# Fitting a minibinder to a CENP-V/GFA domain

How can a small protein grip a surface that mixes oily rings, flexible charged side chains and exposed backbone? Nonpolar groups need covering, while polar groups need partners to replace the water they lose. This is the problem posed by a loop-rich site on our target, a CENP-V/GFA domain-containing protein from Pleosporales. Every structure and binding outcome described here comes from computational prediction, not from measurement.

Target sequence: MIGSCFCGKVAFSFNEATINNTVLCHCTNCKRITGSLFSTNISVSSSDFEVQGTPKTFSFDSGQGPVFEIFFCGECSCVLWKTTNAPALAKFTILQAGCLKDGCDEFLPDGEIFVGERCAWLKPLEGAQQSLGPFLRAEKAVQDA

Starting binder, 63 residues: MRRRRKMSKVEKIFAEFIAAYEAKHGVELDDEEIDALNDLANELVWSKGNLGAEEFVAYAESQ

Computed backbone of the complex, before any changes:
């Protein structure tokens, strides 16, 4: 799968098989980083993530939690991905789904996180898990019979 | 008939924590108890990082 910024000067590629999950994130940081009412985050293995061009970066900590690094195009301002030192996420690159060239229909969100901060007029995605915290919850497995 | 849903890395960690709690106490938790452990796991993994199943179970027992 491939994606880029608006002007095309920063591009990336990854293997679809390395997708860990896809979530809608309603946290205030994601809203301000993207300028949207939520972000659509696709986490992929960093080991199979390739970049063309040179993004700019912005780093912040979440207060008393992990540090995040935001990667954006310095020419067109498009936010493309982020990384973090949070141990549970440290091996993943977290993509903005809007940067994908094609195949937005190829990823159905697994759930929504920080749902207490969802804008009141947005409805929860039907069938998607709803989490108040930073991670989706473990669910009971559904097996073939 | 349904196929097993692919779990993310963090969901697998949470599932292992819950299974370790069930195994230690010899019980099968109901949905409300699983939700409570998911809430606890969510908070602890975010704040503490490299938390193992034994550490999780010990913390859950202290609550």
């Amino acid at each position: 799968m491939i994606g880029s910024c608006f002007c095309g000067k920063v591009a990336f590629s990854f293997n679809e098989a390395t997708i860990n999950n896809t979530v809608l994130c309603h946290c205030t940081n994601c809203k301000r980083i993207t300028g949207s009412l939520f972000s659509t985050n696709i986490s992929v293995s960093s080991s199979d993530f390739e970049v063309q061009g040179t993004p700019k970066t912005f780093s912040f900590d979440s207060g008393q939690g992990p540090v995040f690094e935001i990667f954006f195009c310095g020419e067109c301002s498009c936010v493309l991905w982020k990384t973090t030192n949070a141990p549970a996420l440290a091996k993943f690159t977290i993509l903005q789904a809007g940067c994908l060239k094609d195949g937005c229909d190829e990823f159905l969100p697994d759930g929504e996180i920080f749902v207490g901060e969802r804008c009141a007029w947005l409805k929860p995605l039907e069938g998607a898990q709803q989490s108040l915290g930073p991670f989706l919850r473990a669910e009971k497995a559904v097996q073939d019979a | 008939m349904r196929r097993r849903r692919k779990m993310s890395k963090v969901e697998k960690i949470f599932a292992e924590f819950i299974a370790a709690y069930e195994a230690k106490h010899g019980v099968e938790l109901d949905d409300e108890e699983i939700d409570a452990l998911n809430d606890l796991a969510n908070e602890l993994v975010w704040s503490k990082g490299n938390l193992g199943a034994e550490e999780f179970v010990a913390y859950a027992e202290s609550q």

At the outset, the binder's first two helices surround target Phe135 with Val10, Phe14, Asn42, Val45 and Trp46. Its Asp35 and Asp39 form salt bridges with target Arg137, and Asp31 pairs with target Lys140. Each step makes substitutions in the best binder so far, called the reference, and is compared with it.

## Valine in place of Lys9, histidine in place of Asn42

What comes of shortening a side chain on helix 1 while adding a ring to helix 2? Predicted affinity decreases, and the starting design remains the reference.

There, Lys9 lies against target Phe92 and hydrogen-bonds through its backbone to target Asn20, while Asn42 bonds to the backbone of target Phe135. The variant cannot be placed reliably on the target. Histidine may imitate the amide poorly, but this step does not separate the substitutions.

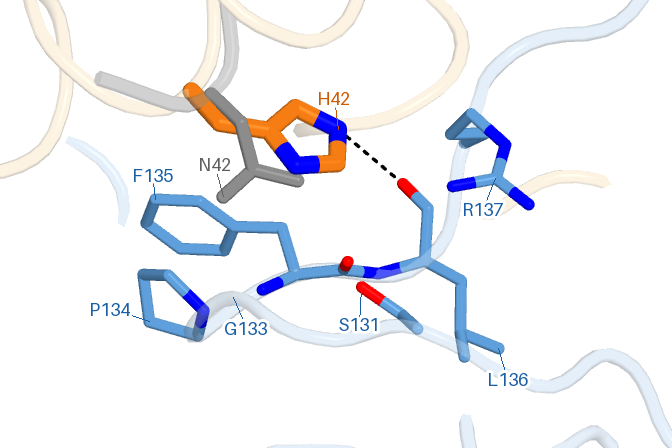
Histidine (orange) in place of Asn42 (gray), with target Ser131 and Gly133 through Arg137 in blue. Here and below, any dashes link polar atoms that lie close in one sampled model; the description keeps to bonds found in a majority of the models.

## Asparagine in place of Arg4, phenylalanine in place of Asn38

Does an aromatic group on helix 2 help, together with less charge in the opening loop? The variant ranks far lower and is dropped.

Arg4 has no lasting partner, whereas Asn38 rests on target Arg137 and Ala138 and hydrogen-bonds to the alanine's backbone. No trustworthy complex emerges. Phenylalanine is the likelier cause, since its bulky ring cannot supply that bond.

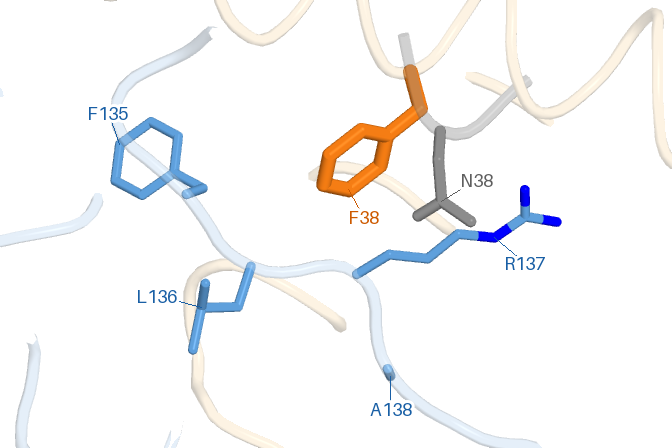
Phenylalanine in place of Asn38, with target Phe135, Leu136, Arg137 and Ala138.

## Asparagine in place of Ser8, isoleucine in place of Lys9, tyrosine in place of Asn42

What if the entrance to helix 1 changes as helix 2 gains a phenol? This is predicted to diminish binding greatly, so the reference stands.

Ser8 normally nestles against target Asn20 and Asn21, beside Lys9. The new contacts are unknown because the binder's position becomes uncertain. Tyrosine, like histidine, may be the wrong shape to reach the backbone of target Phe135, though the other substitutions could contribute.

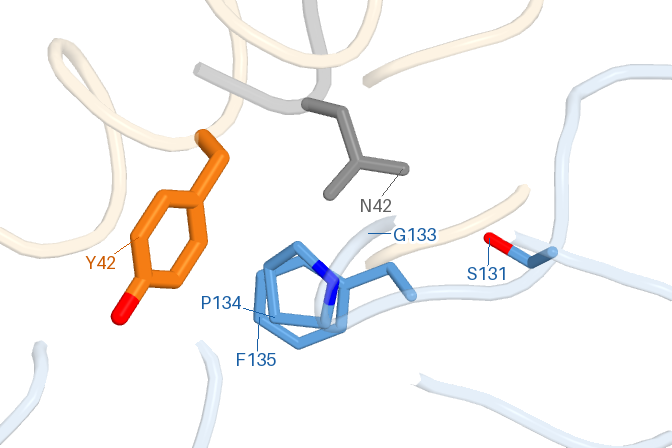
Tyrosine in place of Asn42, with target Ser131, Gly133, Pro134 and Phe135.

## Glutamine in place of Met1, valine in place of Lys9 and Ile34

How does the binder fare with a polar first residue and a new valine on each contacting helix? Predicted affinity increases, and all three substitutions enter the reference.

Met1 only grazed the target's tail, and Gln1 makes no regular contact. Val9 preserves the contacts with target Asn20 and Phe92, and Val34 still leans on target Lys140, which gains a hydrogen bond from the backbone of binder Leu29. No single substitution can take the credit, but the tolerance of Val9 points to histidine as the trouble in the first step.

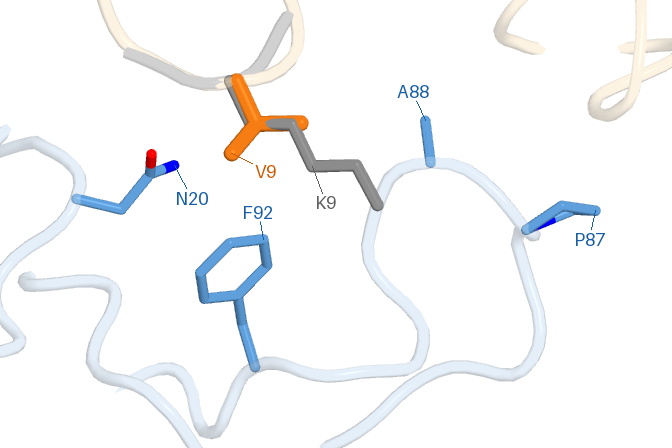
Valine in place of Lys9, with target Asn20, Pro87, Ala88 and Phe92.

## Proline in place of Ala15, glycine in place of Leu29

What happens when the backbone is constrained in helix 1 and freed in the following loop? The modelled interface deteriorates sharply, and neither substitution is kept.

Ala15 only brushes target Ala138, while Leu29 offers its backbone to target Lys140. The variant has no dependable bound arrangement. Proline may break the helix, and glycine may loosen the loop.

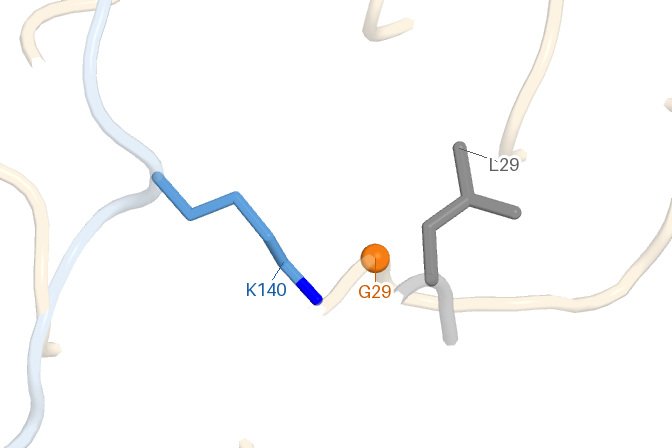
Glycine in place of Leu29, overlaid on the earlier design's pose, with target Lys140.

## Arginine in place of Glu11, glutamate in place of Val34

How does reversing a charge on helix 1 combine with adding one to helix 2? Predicted affinity decreases steeply, leaving the reference unchanged.

Glu11 lies against target Leu136, and Val34 against target Lys140. An acid near that lysine sounds attractive, yet the prediction settles on no convincing complex. Position 34 may need nonpolar packing, which isoleucine and valine both provide, although arginine may share the blame.

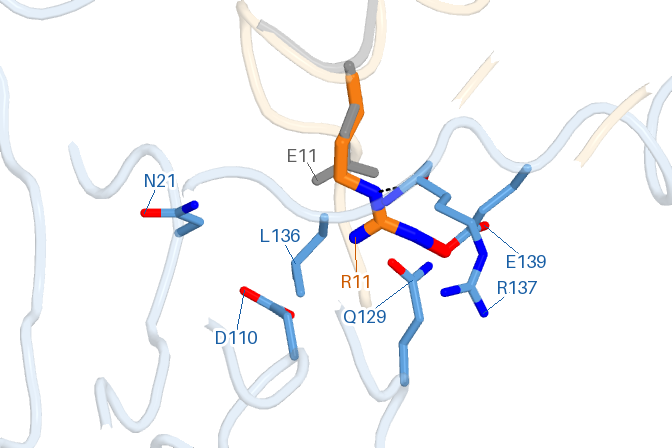
Arginine in place of Glu11, with target Asn21, Asp110, Gln129, Leu136, Arg137 and Glu139.

## Lysine in place of Arg3, arginine in place of Glu22

What about a charge reversal later in helix 1, alongside a conservative loop change? The variant ranks about level and is not adopted.

Position 3 stays free of steady contacts. Glu22 pairs with target Lys140 in the reference, whereas Arg22 pairs with neighbouring Glu139. The Leu29 hydrogen bond disappears, while binder Arg5 gains a salt bridge to target Asp110. These gains and losses plausibly cancel.

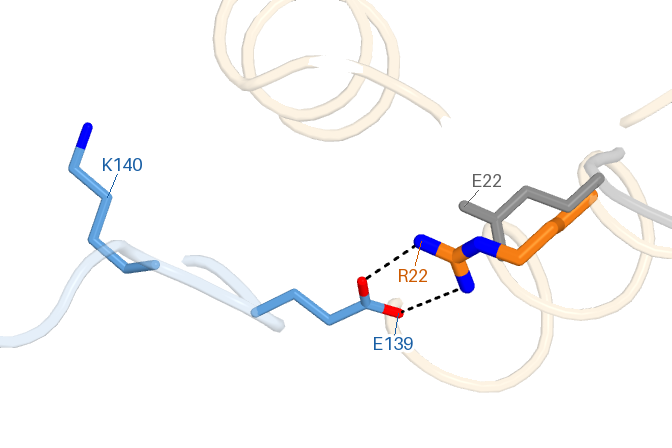
Arginine in place of Glu22, with target Glu139 and Lys140.

## Alanine in place of Glu16, isoleucine in place of Leu51

Does it matter if helix 1 loses an acid and a later loop residue branches differently? Predicted affinity is essentially unchanged, and the reference stays.

Neither position consistently touches the target, before or after. Binder Asp39 loses its salt bridge to target Arg137, suggesting that this pairing is not decisive alone.

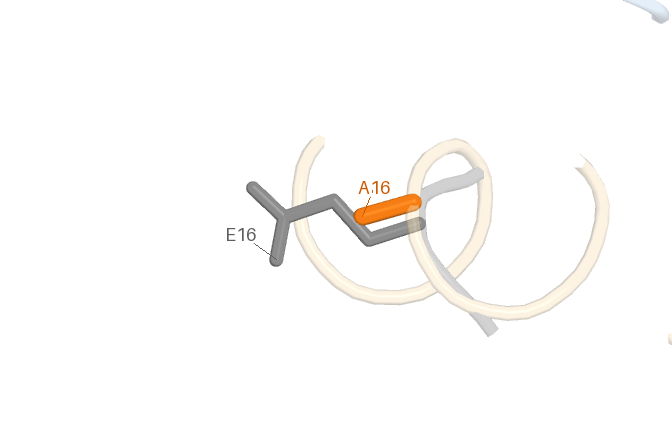
Alanine in place of Glu16, with no target residue near enough to draw.

## Leucine in place of Val9, alanine in place of Leu29

What follows from more bulk on helix 1 and less in the connecting loop? The modelled interface holds about steady, and neither substitution is carried forward.

Leu9 retains the contacts with target Asn20 and Phe92, and Ala29 still bonds to target Lys140. Both hydrogen bonds use the binder's backbone, which may explain the tolerance. New salt bridges, from Arg5 to target Asp110 and from Glu28 to target Lys140, bring no evident net gain.

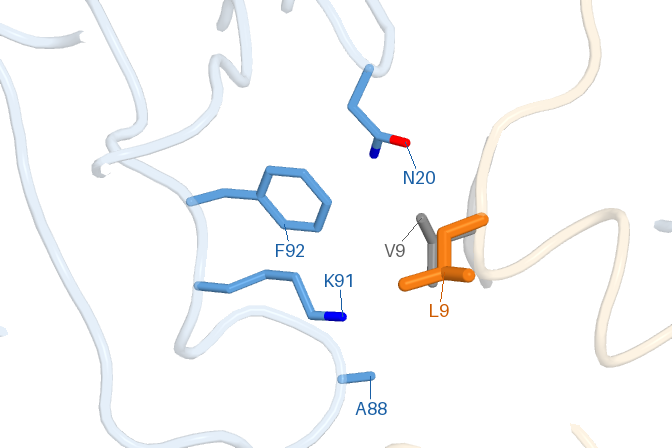
Leucine in place of Val9, with target Asn20, Ala88, Lys91 and Phe92.

## Glutamine in place of Leu29, methionine in place of Asn42

What if the connecting loop gains an amide and helix 2 loses one? The pair is predicted to diminish binding and is set aside.

Gln29 loses the hydrogen bond to target Lys140. Met42 fits against target Gly133, Pro134, Phe135 and Arg137, but lacks asparagine's bond to the Phe135 backbone. Packing alone seems insufficient here, although either lost bond could matter.

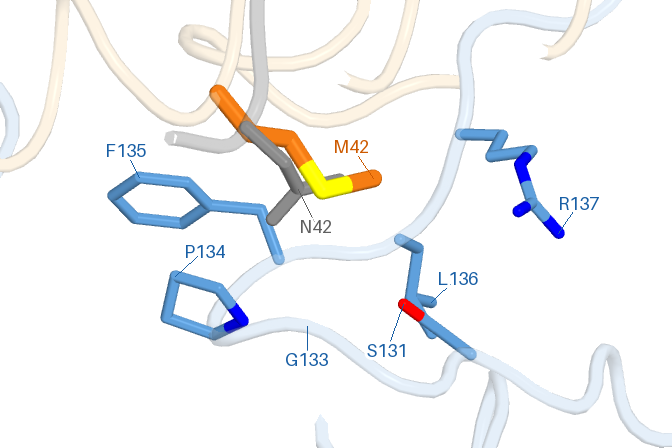
Methionine in place of Asn42, with target Ser131 and Gly133 through Arg137.

## Methionine in place of Ala15, threonine in place of Asp39, leucine in place of Trp46

Can bulk added to helix 1 stand in for a charge and a ring on helix 2? The design ranks much lower and is discarded.

In the reference, Trp46 spans target Pro66, Phe68, Pro134 and Phe135, Asp39 pairs with target Arg137, and Ala15 skims target Ala138. The variant's placement is unresolved. Leucine probably cannot cover the same patch as tryptophan, but crowding by methionine or the lost charge could also contribute.

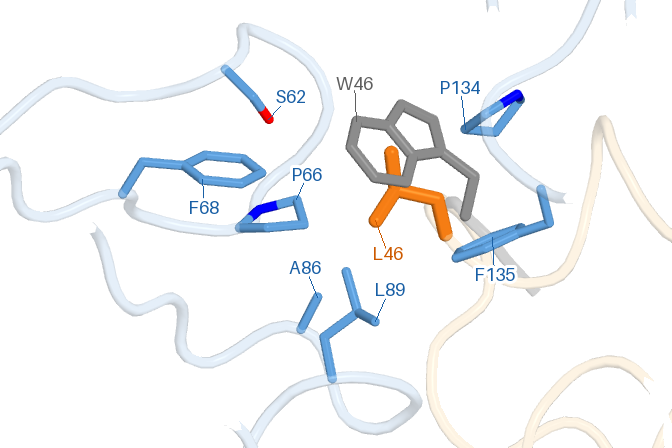
Leucine in place of Trp46, with target Ser62, Pro66, Phe68, Ala86, Leu89, Pro134 and Phe135.

## Phenylalanine in place of Arg5, arginine in place of Glu11

How does arginine on helix 1 fare when its companion is an aromatic loop residue? Predicted affinity decreases, so the reference is retained.

Arg5 only grazes target Gln129, Arg137 and Glu139, while Phe5 settles on target Val142. Arg11 keeps the contact with target Leu136 and adds a hydrogen bond to the Arg137 backbone. These contacts do not explain the decline, though both variants carrying Arg11 rank lower.

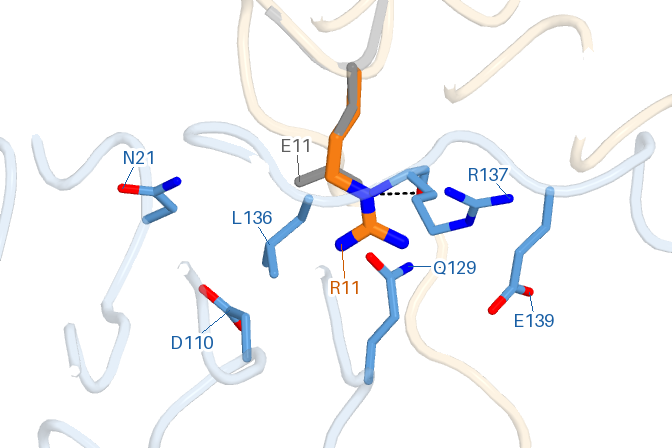
Arginine in place of Glu11, beside target Asn21, Asp110, Gln129, Leu136, Arg137 and Glu139.

## Phenylalanine in place of Arg3, glutamate in place of Arg5

What does the opening loop do with less positive charge? The modelled interface deteriorates, and both arginines stay.

Arg3 has no steady partner and Arg5 only marginal ones, and neither replacement engages the target. Direct contacts therefore explain little, though longer-range electrostatics might be involved.

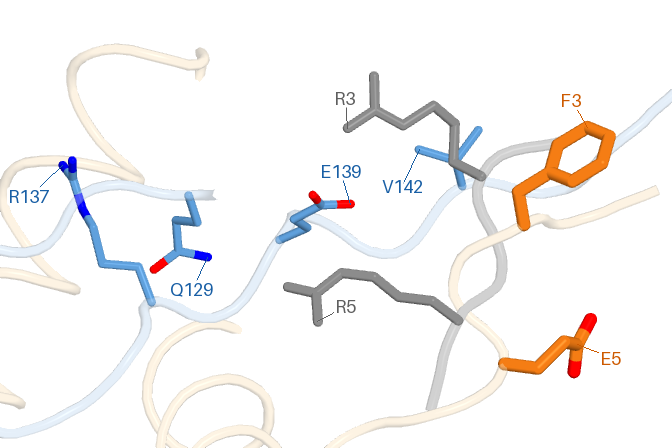
Glutamate in place of Arg5 and phenylalanine in place of Arg3, with target Gln129, Arg137, Glu139 and Val142.

## Valine in place of Phe14, glutamine in place of Glu22

How does helix 1 respond to giving up a ring and a charge? This variant ranks lower and is not kept.

The binder shifts. Val14 meets target Ala138 instead of Phe135, and Gln22 loses the salt bridge to target Lys140. Hydrogen bonds from Leu29 and Asn42 also vanish, while Arg2 and Glu11 pick up contacts with target Gly127 and Ala138, respectively. The ring, the charge or both apparently keep the binder in register.

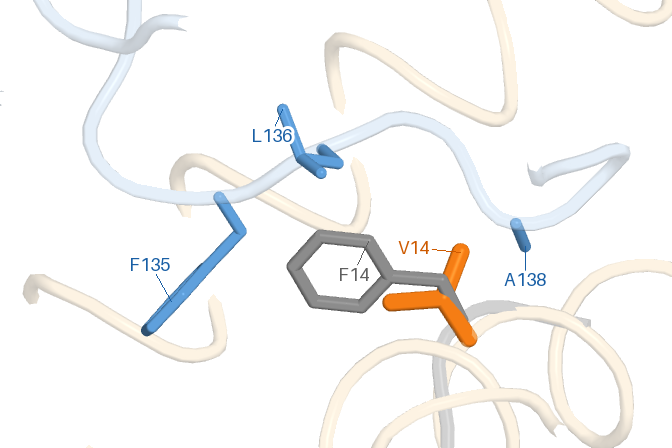
Valine in place of Phe14, with target Phe135, Leu136 and Ala138.

## Aspartate in place of Glu28, phenylalanine in place of Leu44

What results from a shorter acid in the connecting loop and another ring on helix 2? Together they are predicted to boost binding, and this design becomes the reference.

Glu28 hardly reached target Lys140, but Asp28 forms a salt bridge with it. Phe44, like the leucine before it, has no stable target contact. Elsewhere, Leu51 now rests on target Pro87 and Ala88, while Asp39 loses its bridge to target Arg137. The shorter acid may position its charge better, and phenylalanine may act indirectly through the binder's fold.

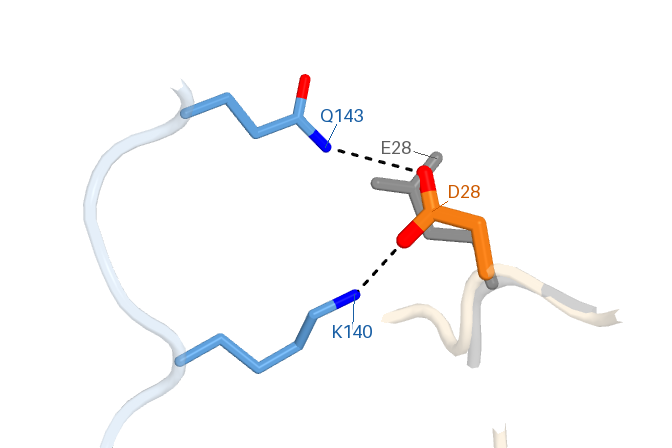
Aspartate in place of Glu28, with target Lys140 and Gln143.

## Glutamine in place of Asn42, valine in place of Ser47

What happens when helix 2 lengthens an amide and loses a hydroxyl? The modelled interface improves, and both substitutions join the reference.

Gln42 maintains the packing against target Pro134 and Phe135 and the hydrogen bond to the latter's backbone. Val47 gives up serine's bond to target Gln64 and scarcely meets it. Meanwhile, target Arg137 regains a hydrogen bond from the Asp35 backbone and a salt bridge from Asp39. Set beside histidine, tyrosine and methionine, glutamine suggests that an amide suits position 42, though its effect is not isolated from valine's.

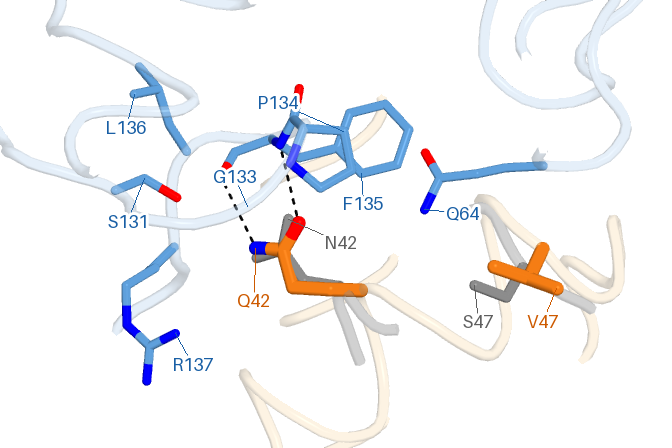
Glutamine in place of Asn42 and valine in place of Ser47, with target Gln64, Ser131 and Gly133 through Arg137.

## What this target wants from a binder

The best design overall carries Gln1, Val9, Asp28, Val34, Gln42, Phe44 and Val47. It ranks far higher than the start, and its interface is predicted with confidence.

Final binder: QRRRRKMSVVEKIFAEFIAAYEAKHGVDLDDEEVDALNDLAQEFVWVKGNLGAEEFVAYAESQ

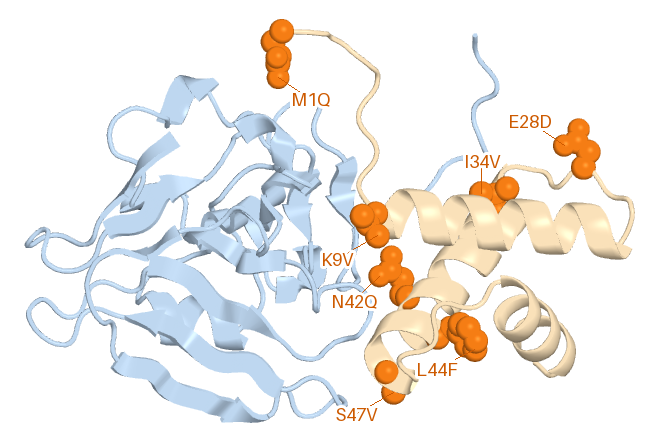
The final complex, with the target pale blue, the binder pale orange and side chains that differ from the start as orange spheres.

The predictions favor a nonpolar cradle for target Phe135, built from binder Val10, Phe14, Val45 and Trp46, with large rings at 14 and 46. At its edges, aliphatic residues at 9 and 51 cover target Phe92, Pro87 and Ala88.

They also favor amides at binder positions 38 and 42, bonding to the backbone of target Ala138 and Phe135. Acids at 35 and 39 meet target Arg137. Target Lys140 is held by acids at 22 and 28, the backbone at 29, and nonpolar side chains at 18 and 34.

Because the substitutions come in groups, individual warnings remain inferences. The predictions lean against replacing either amide with a ring or a nonpolar chain, shrinking the cradle's aromatics, and putting arginine at 11 or glutamate at 34. They also disfavor stripping positive charge from the opening loop, and combining proline in helix 1 with glycine in the loop that follows.